Engineer: The target is a Coat F domain-containing protein from Paenibacillaceae: MPITAKELEYIADSMSNEDLLIKQCTAAAASCTNPQIQQVLLHQSQVHMQHYQALLNCLQQHQAIAPTQPQS

The starting antibody Fv, numbered sequentially along each chain, is: VH: QVQLVQSGAEVKKPGSSVKVSCKASGYPFNFLAISWVRQAPGQGLEYLGIIVLIPNYKNYNEKFKGRVTITADKSTSTAYMELSSLRSEDTAVYYCARRISDSGDDGEGSPVWGQGTMVTVSS VL: DVVMTQSPLSLPVTLGQPASISCRSSQSLVDSDGDNLLYWFQQRPGQSPRRLIYEASNRDSGVPDRFSGSGSGTDFTLKISRVEAEDVGVYYCMQAIQVPVTFGQGTKLEIK

Predicted structure:
């Protein structure tokens, strides 16, 4: 499953964006007094956690098939 | 804004090793993709490899036959490139860089390069 | 690895005249989205490289519009419509279809 050098850098940046969204949604839920809105924010935080994990899995799978150590 | 500041020039003997540092600031270090590129005097650009700290992803140019090791220390926000078994043809300016292969349409700036580190290998 | 071949390797140009640099790849640089993963860098004397063009034809922010990129697949061109004294330096193409990336040999642009 080779990825391009463009995709590699996109994945790294996308993980950064998902991490920020997780933190923002969680913080907003913690300060929210409306239970229905709080539920929506917690759900959105979970969705972004799933996206983050998918991106991480993509890098880990690519790492498994690429050289990771110097060869002599 | 991301900034990459490299260690100073080094003079080395053949057969030894050199480790060049690249300190990053202005972006969450764990999510940086840091590439290493060198340039011998009067010569073209040559790619060495890349690191992404999470999940410690690394890829190396096979031309160097395992002489290159790229690492990072997140407590100091610093990436390192170590080249072992130095030869005179390893005399070059070594650069770290960010986003050399990224799309420019996401609102981020152009690629960022370190200032370069001159490594001279001579007896 | 993808081999990147530039021509010419030396390019003397009269001020105010156009310049054209060719880059050919050993395999297609078209990704699954149809984008050409070809990049152009400029290196002025004594400076770090600077990206001019990403994905074959898009100028980076702050790059003068006298620089343009074109081409697809395996054949690409960087053009400078009117060469200025500050354009002196070495120009490199780079592919990003594979990891690791590879560069062309460079084209040294000089004012004659």
């Amino acid at each position: 499953m080779p990825i391009t050098a463009k995709e590699l850098e996109y994945i790294a940046d996308s993980m950064s964006n998902e991490d920020l969204l997780i933190k923002q949604c969680t913080a907003a839920a913690a300060s929210c007094t409306n239970p229905q809105i709080q539920q929506v924010l917690l759900h959105q935080s979970q969705v972004h956690m799933q996206h983050y994990q998918a991106l991480l899995n993509c890098l880990q799978q690519h790492q498994a098939i690429a050289p990771t150590q110097p060869q002599s | 804004q991301v900034q990459l500041v490299q260690s100073g020039a080094e003079v080395k003997k053949p057969g030894s090793s050199v480790k060049v540092s690249c300190k990053a600031s202005g972006y969450p270090f764990n999510f940086l993709a840091i590439s290493w590129v060198r340039q011998a005097p009067g010569q073209g650009l040559e790619y060495l490899g890349i690191i992404v700290l999470i999940p410690n992803y690394k890829n190396y140019n096979e031309k160097f036959k395992g002489r290159v090791t790229i690492t990072a220390d997140k407590s100091t926000s610093t990436a390192y490139m170590e080249l072992s078994s130095l030869r005179s043809e390893d005399t070059a300016v070594y650069y770290c860089a960010r986003r050399i292969s990224d799309s420019g349409d996401d609102g981020e700036g152009s690629p960022v390069w370190g200032q370069g580190t001159m490594v001279t290998v001579s007896s | 690895d993808v081999v990147m071949t530039q021509s010419p390797l030396s390019l003397p140009v009269t001020l105010g005249q156009p310049a054209s640099i060719s880059c050919r790849s050993s395999q297609s640089l078209v990704d699954s989205d149809g984008d050409n993963l070809l990049y152009w860098f400029q290196q002025r004397p004594g400076q770090s490289p600077r990206r001019l063009i990403y994905e074959a034809s898009n100028r980076d922010s702050g790059v003068p519009d006298r620089f343009s990129g074109s081409g697809s697949g395996t054949d690409f061109t960087l053009k400078i419509s009117r060469v200025e004294a500050e354009d002196v330096g070495v120009y490199y193409c780079m592919q990003a279809i594979q990891v690791p990336v590879t560069f062309g040999q460079g084209t040294k642009l000089e004012i004659k």

Analyst: All structures and binding outcomes here are computational predictions, and none has been measured.

Engineer: Using H: and L: for the heavy and light chains, and no prefix for the target, what does L:D33Y do to the strength of the complex?

Analyst: Nothing notable is predicted, so the start remains the incumbent. L:D33 in CDR-L1 has no lasting target contact, and tyrosine only grazes E7, probably too lightly to matter.

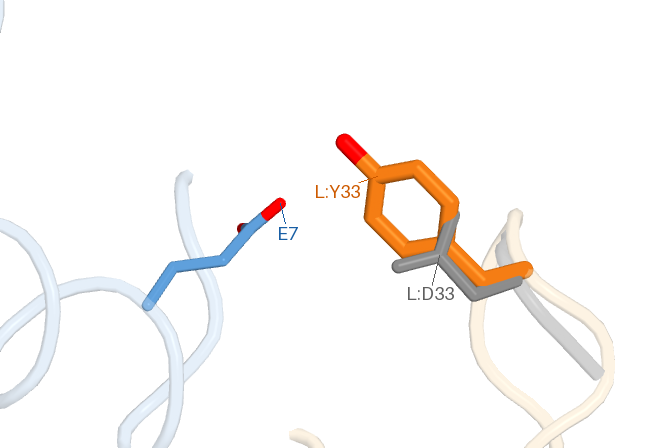
L:D33Y beside E7, with the old side chain gray, the new one orange and target residues blue. In every panel, a dashed line is a polar contact in that particular model; the description keeps to bonds found in a majority of the models.

Engineer: True or false: compared with the incumbent, H:S101H changes binding very little.

Analyst: False; predicted binding deteriorates. H:S101 in CDR-H3 rests against A5 and hydrogen-bonds to its backbone and to E9. The mutant cannot be placed reliably, but histidine may be too bulky for this close polar fit.

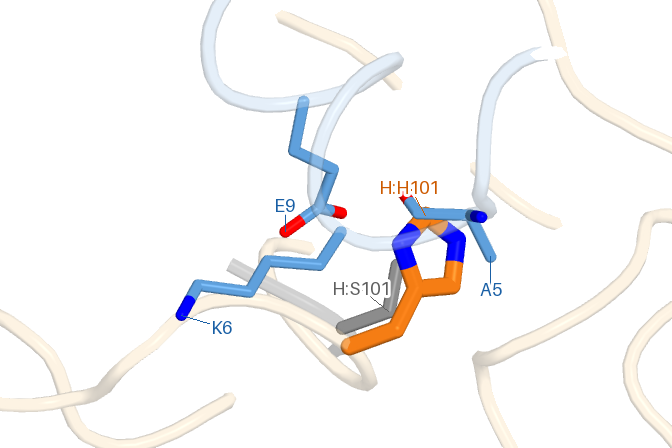
H:S101H with target residues A5, K6 and E9.

Engineer: Does the H:I54Y mutant hold the target more tightly?

Analyst: Seemingly not; its modelled grip loosens. H:I54 in CDR-H2 brushes M15, Y52, L56 and L59. Tyrosine yields no dependable structure, so crowding by its ring is only a guess.

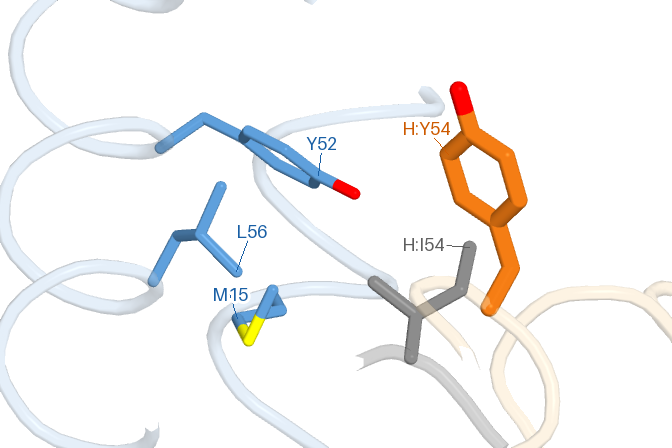
H:I54Y with target residues M15, Y52 and L56.

Engineer: Can L:V99H out-bind the incumbent?

Analyst: No, it is predicted to fall short. L:V99 in CDR-L3 makes a nonpolar contact with A5. A larger, polar histidine plausibly suits that methyl group less well, though its placement is uncertain.

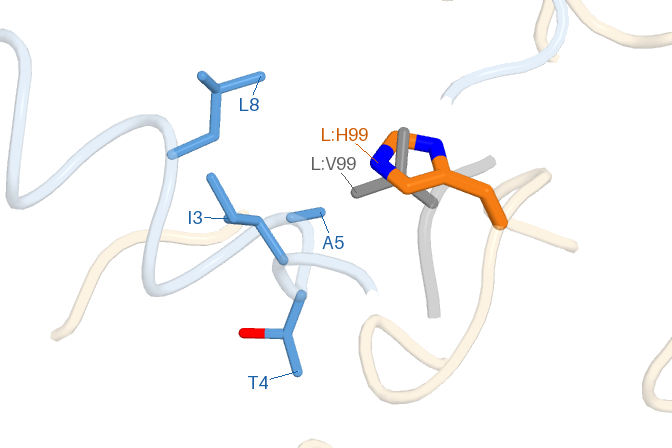
L:V99H with target residues I3, T4, A5 and L8.

Engineer: What does H:K58A/H:S101H do to the complex?

Analyst: It greatly weakens it in the prediction. In the incumbent, H:K58 in CDR-H2 bonds to Q63 through its backbone, while H:S101 holds A5 and E9. The pair fares worse than H:S101H alone, suggesting an added cost from alanine, but there is no trustworthy structure to explain it.

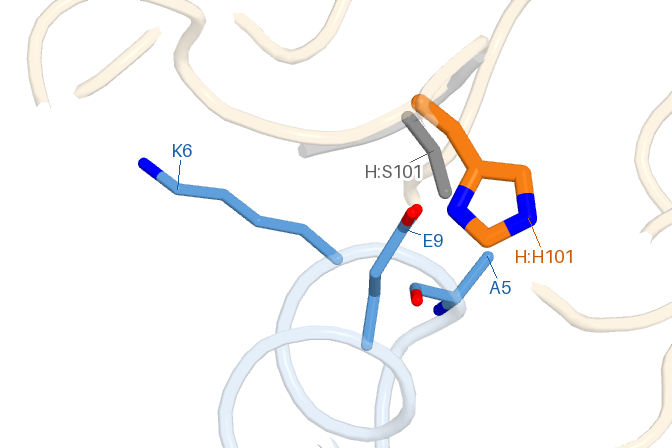
H:S101H with target residues A5, K6 and E9.

Engineer: True or false: H:F31Y/L:S32R leaves binding much the same.

Analyst: False; computed binding improves, and this mutant becomes the incumbent. H:F31 in CDR-H1 lies against M15, S16, D19 and Y52, whereas tyrosine covers S16, D19 and L20 and hydrogen-bonds to D19. In CDR-L1, L:R32 turns serine's faint contact with E7 into a salt bridge.

The binder also shifts: H:V52 meets A12 and H:I54 meets D19 and Y52, while H:Y27 leaves S16 and H:P55 leaves Q60. Both mutations give a target carboxylate a partner, which may explain the gain, but neither can be credited alone.

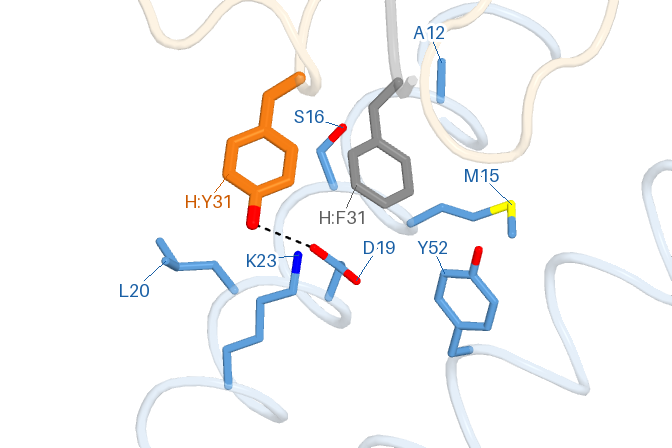
H:F31Y with target residues including M15, S16, D19, L20 and Y52.

Engineer: Does H:Y31H/H:A33N hold on more tightly?

Analyst: Seemingly not; its predicted grip loosens. Histidine keeps S16 but loses D19 and L20. Also in CDR-H1, H:N33 contacts A12 more fully than alanine does, and H:F29 reaches L20. Elsewhere, H:K74 nears the like-charged K23. That repulsion or the lost D19 bond could outweigh the new packing.

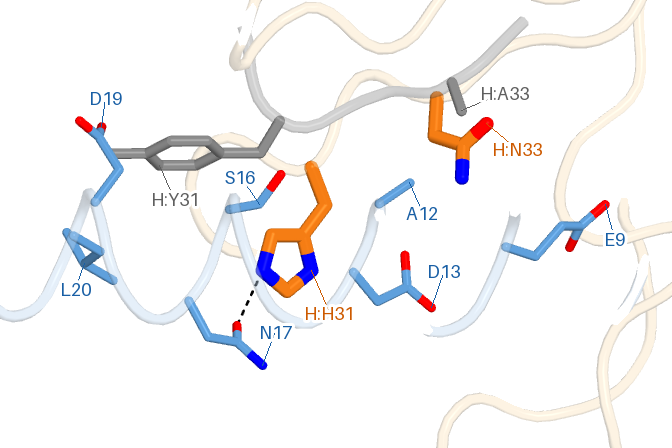
H:Y31H/H:A33N with target residues including A12, S16, D19 and L20.

Engineer: Can H:Y31A/H:N56L out-bind the incumbent?

Analyst: No, it is predicted to fall far short. Alanine gives up the ring's packing and the D19 bond, merely skimming S16. In CDR-H2, H:N56L loses only a glancing contact with S72. The missing tyrosine is the likelier cause, although the pair does not isolate it.

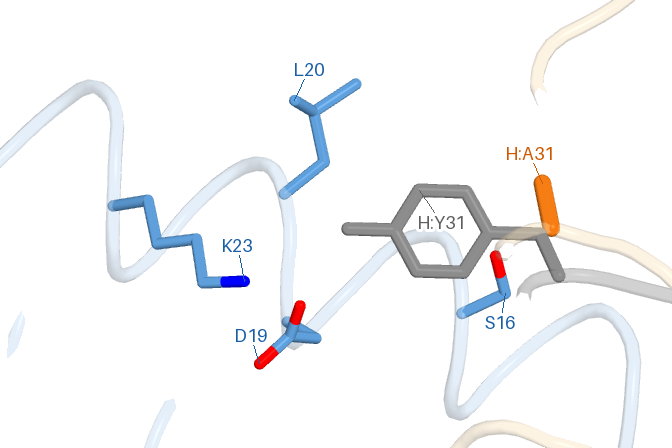
H:Y31A with target residues S16, D19, L20 and K23.

Engineer: How does H:P55A affect the strength of the complex?

Analyst: It strengthens the modelled complex and is carried forward. This CDR-H2 proline touches M15, L56 and L59. Alanine retains only M15, but neighbouring H:I54 now settles against M15 too. Removing the rigid proline may let the loop fit that methionine better.

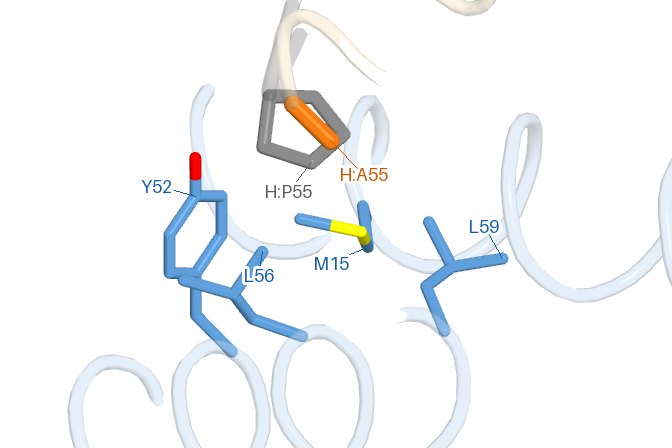
H:P55A with target residues M15, Y52, L56 and L59.

Engineer: True or false: H:I54V makes little difference to binding.

Analyst: False; predicted binding improves, giving a new incumbent. Isoleucine leans on M15, D19 and Y52. Valine sits against M15, S16 and D19, and its backbone hydrogen-bonds to Y52. A smaller side chain seems to let the loop approach more closely, consistent with bulky tyrosine's earlier setback here.

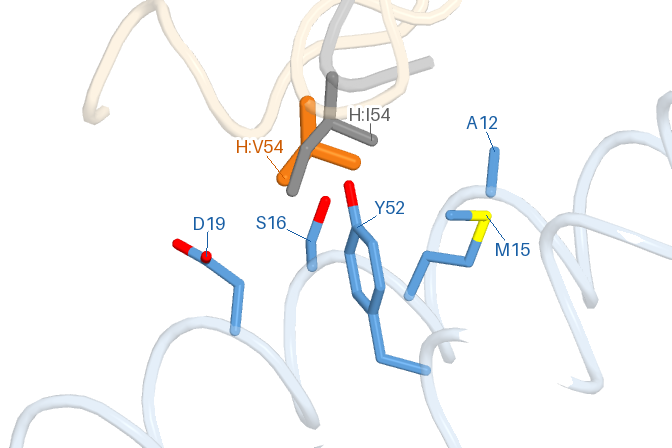
H:I54V with target residues A12, M15, S16, D19 and Y52.

Engineer: Does H:Y57F grip the target more firmly?

Analyst: Seemingly not; its computed grip stays similar, and the incumbent stands. Either ring at this CDR-H2 position lies against L59 and Q63, so the hydroxyl looks dispensable. H:V54 gains packing with Y52, without evident benefit.

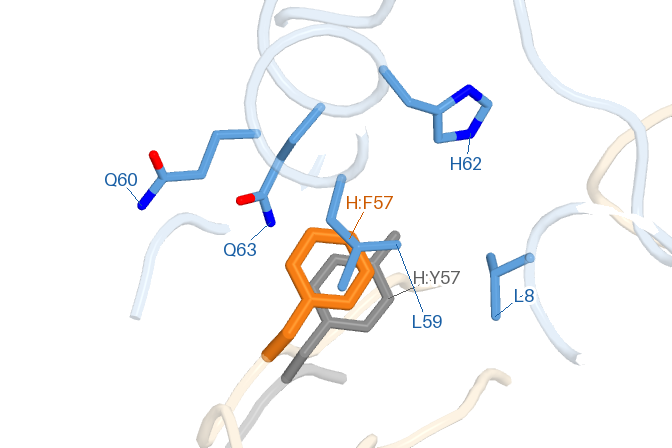
H:Y57F with target residues L8, L59, Q60, H62 and Q63.

Engineer: Can H:Y31R out-bind the incumbent?

Analyst: No, it falls short in the prediction. The incumbent's tyrosine spans S16, D19 and L20, bonding to D19 and the L20 backbone. Arginine instead hydrogen-bonds with S16 and N17 and forms no salt bridge to D19. H:V54 again picks up Y52 packing, but these gains apparently cannot replace the ring's fit along the helix.

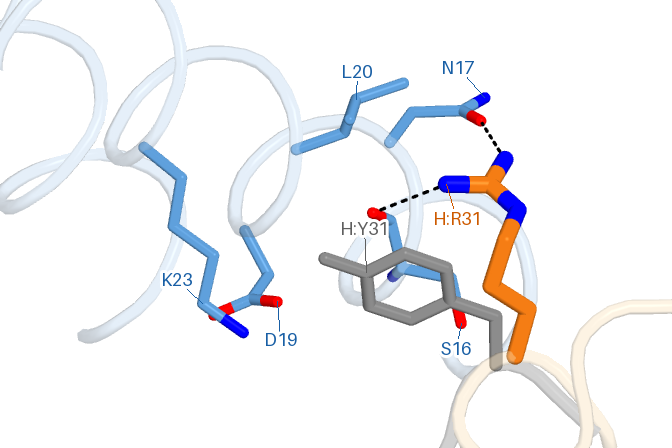
H:Y31R with target residues S16, N17, D19, L20 and K23.

Engineer: What does L:D35S do to the strength of the complex?

Analyst: Nothing notable is predicted, and it is not kept. This CDR-L1 aspartate forms a salt bridge with K6, which serine hardly reaches. L:D31 and L:E55 also pair with K6, perhaps cushioning the loss.

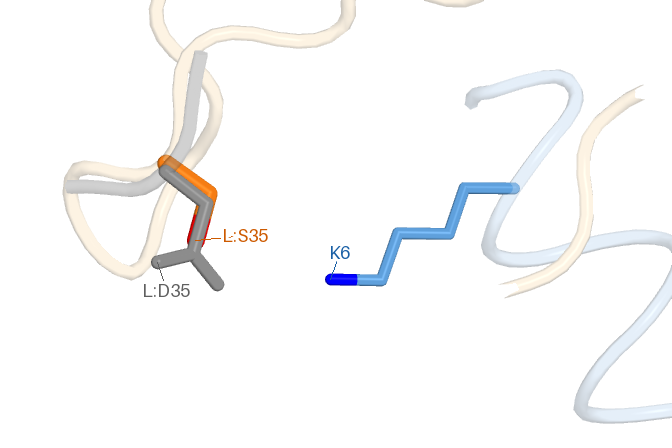
L:D35S with target residue K6.

Engineer: True or false: H:V54E changes binding very little.

Analyst: False; predicted binding deteriorates sharply. Glutamate still contacts M15 and bonds to Y52, but replaces valine's packing against S16 and D19 with a negative charge beside D19. H:Y31 also loses its hold on L20, and L:D31 its salt bridge to K6. Repulsion plausibly unsettles the wider interface.

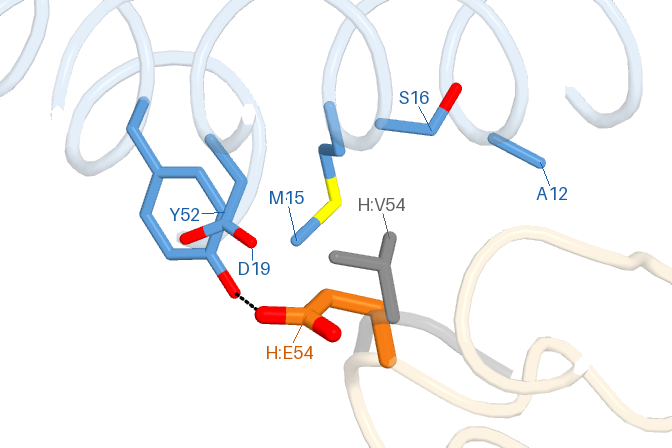
H:V54E with target residues A12, M15, S16, D19 and Y52.

Engineer: Does H:K58S hold the target more tightly?

Analyst: Seemingly not; its modelled grip is similar, so lysine stays. The backbone bond to Q63 disappears, and H:Y57 trades Q63 for Q60. This edge appears adaptable, so the earlier apparent cost of H:K58A may be particular to alanine or to that double mutant.

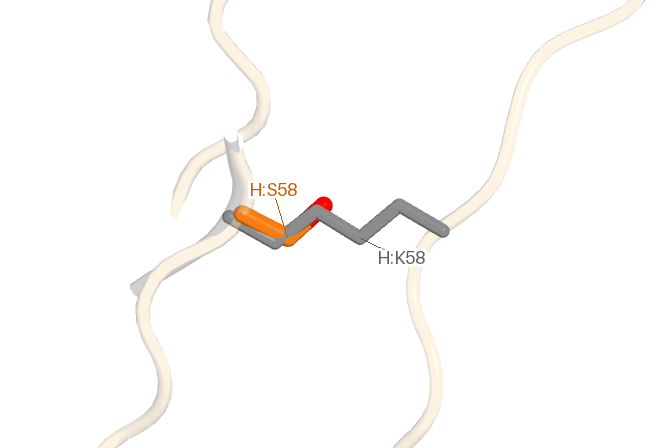
H:K58S, with no target residue near enough to be drawn.

Engineer: Can H:Y31F/H:R99Y out-bind the incumbent?

Analyst: No, its predicted binding is far weaker. Phenylalanine preserves the ring's packing but loses the hydrogen bonds to D19 and L20. In CDR-H3, H:R99Y exchanges a salt bridge with D13 for packing and a hydrogen bond. H:D102 gains a backbone bond to E9, while L:D31 loses its K6 bridge. Both mutations sacrifice polar interactions, and either or both could be responsible.

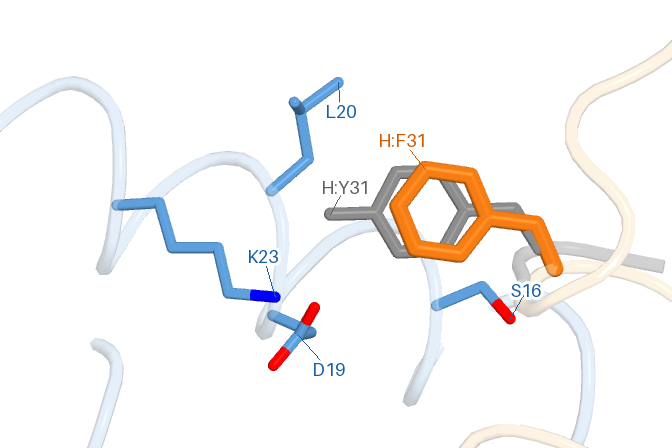
H:Y31F with target residues S16, D19, L20 and K23.

Engineer: What does H:I50W/H:I100K do to the complex?

Analyst: It is predicted to weaken it severely. H:I50 in CDR-H2 touches L8, while tryptophan spreads over L8, E9 and A12. In CDR-H3, H:I100K loses a backbone bond to E9 and only grazes E9 and D13. H:R99 switches its salt bridge from D13 to E9, and H:S101 leaves A5 and bonds to D13. Either mutation might be displacing CDR-H3.

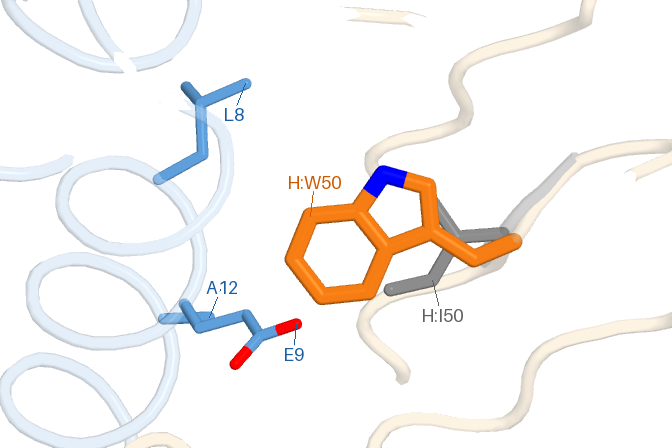
H:I50W with target residues L8, E9 and A12, the old binder overlaid on the new pose.

Engineer: True or false: compared with the incumbent, H:I100T changes binding very little.

Analyst: False; computed binding deteriorates greatly. The backbone bond to E9 fades to a light touch, and H:S101 loses its packing and hydrogen bond with A5. Although isoleucine bonds through its backbone, its hydrophobic side chain may support the loop's shape in a way that neither threonine nor lysine does.

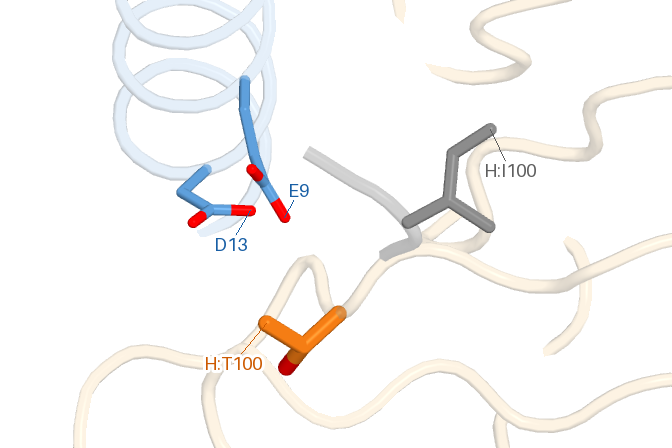
H:I100T with target residues E9 and D13, the old binder overlaid on the new pose.

Engineer: Which design is best overall?

Analyst: The one carrying H:F31Y/H:I54V/H:P55A/L:S32R, which has a confidently modelled interface and is predicted to bind far better than the start: VH: QVQLVQSGAEVKKPGSSVKVSCKASGYPFNYLAISWVRQAPGQGLEYLGIIVLVANYKNYNEKFKGRVTITADKSTSTAYMELSSLRSEDTAVYYCARRISDSGDDGEGSPVWGQGTMVTVSS VL: DVVMTQSPLSLPVTLGQPASISCRSSQSLVDRDGDNLLYWFQQRPGQSPRRLIYEASNRDSGVPDRFSGSGSGTDFTLKISRVEAEDVGVYYCMQAIQVPVTFGQGTKLEIK

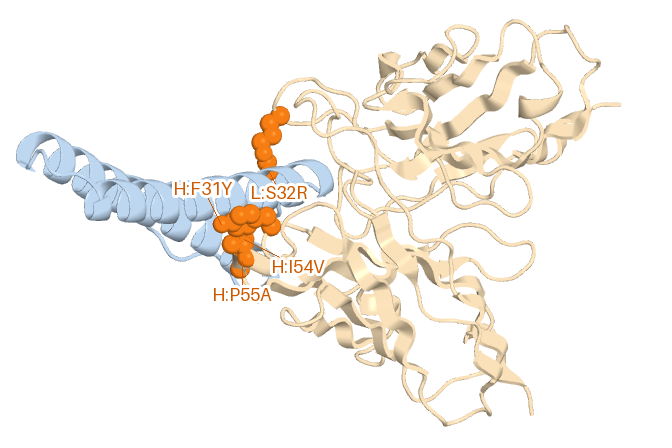
The whole final complex, with the target pale blue, the binder pale orange and the side chains changed from the start as orange spheres.

Engineer: What does this target want from a binder?

Analyst: The predictions favor tyrosine at H:31, laying a ring along S16, D19 and L20 with hydrogen bonds to match. Against M15 they favor small nonpolar side chains, H:V54 and H:A55. H:I50 and H:V52 cover L8 and A12, and either tyrosine or phenylalanine serves at H:57.

They also favor keeping the CDR-H3 arrangement: positive H:R99 on D13, hydrophobic H:I100 with its backbone bonded to E9, and small, polar H:S101 holding A5 and E9. The light chain supplies L:R32 for E7, acidic partners for K6 and nonpolar L:V99 for A5, though the benefit of L:R32 is never separated from that of H:Y31.

The predictions argue against bulk or negative charge at H:54, giving up tyrosine at H:31, histidine at H:101 or L:99, and polar replacements at H:100. L:D33Y, L:D35S and H:K58S are tolerated but bring no expected gain.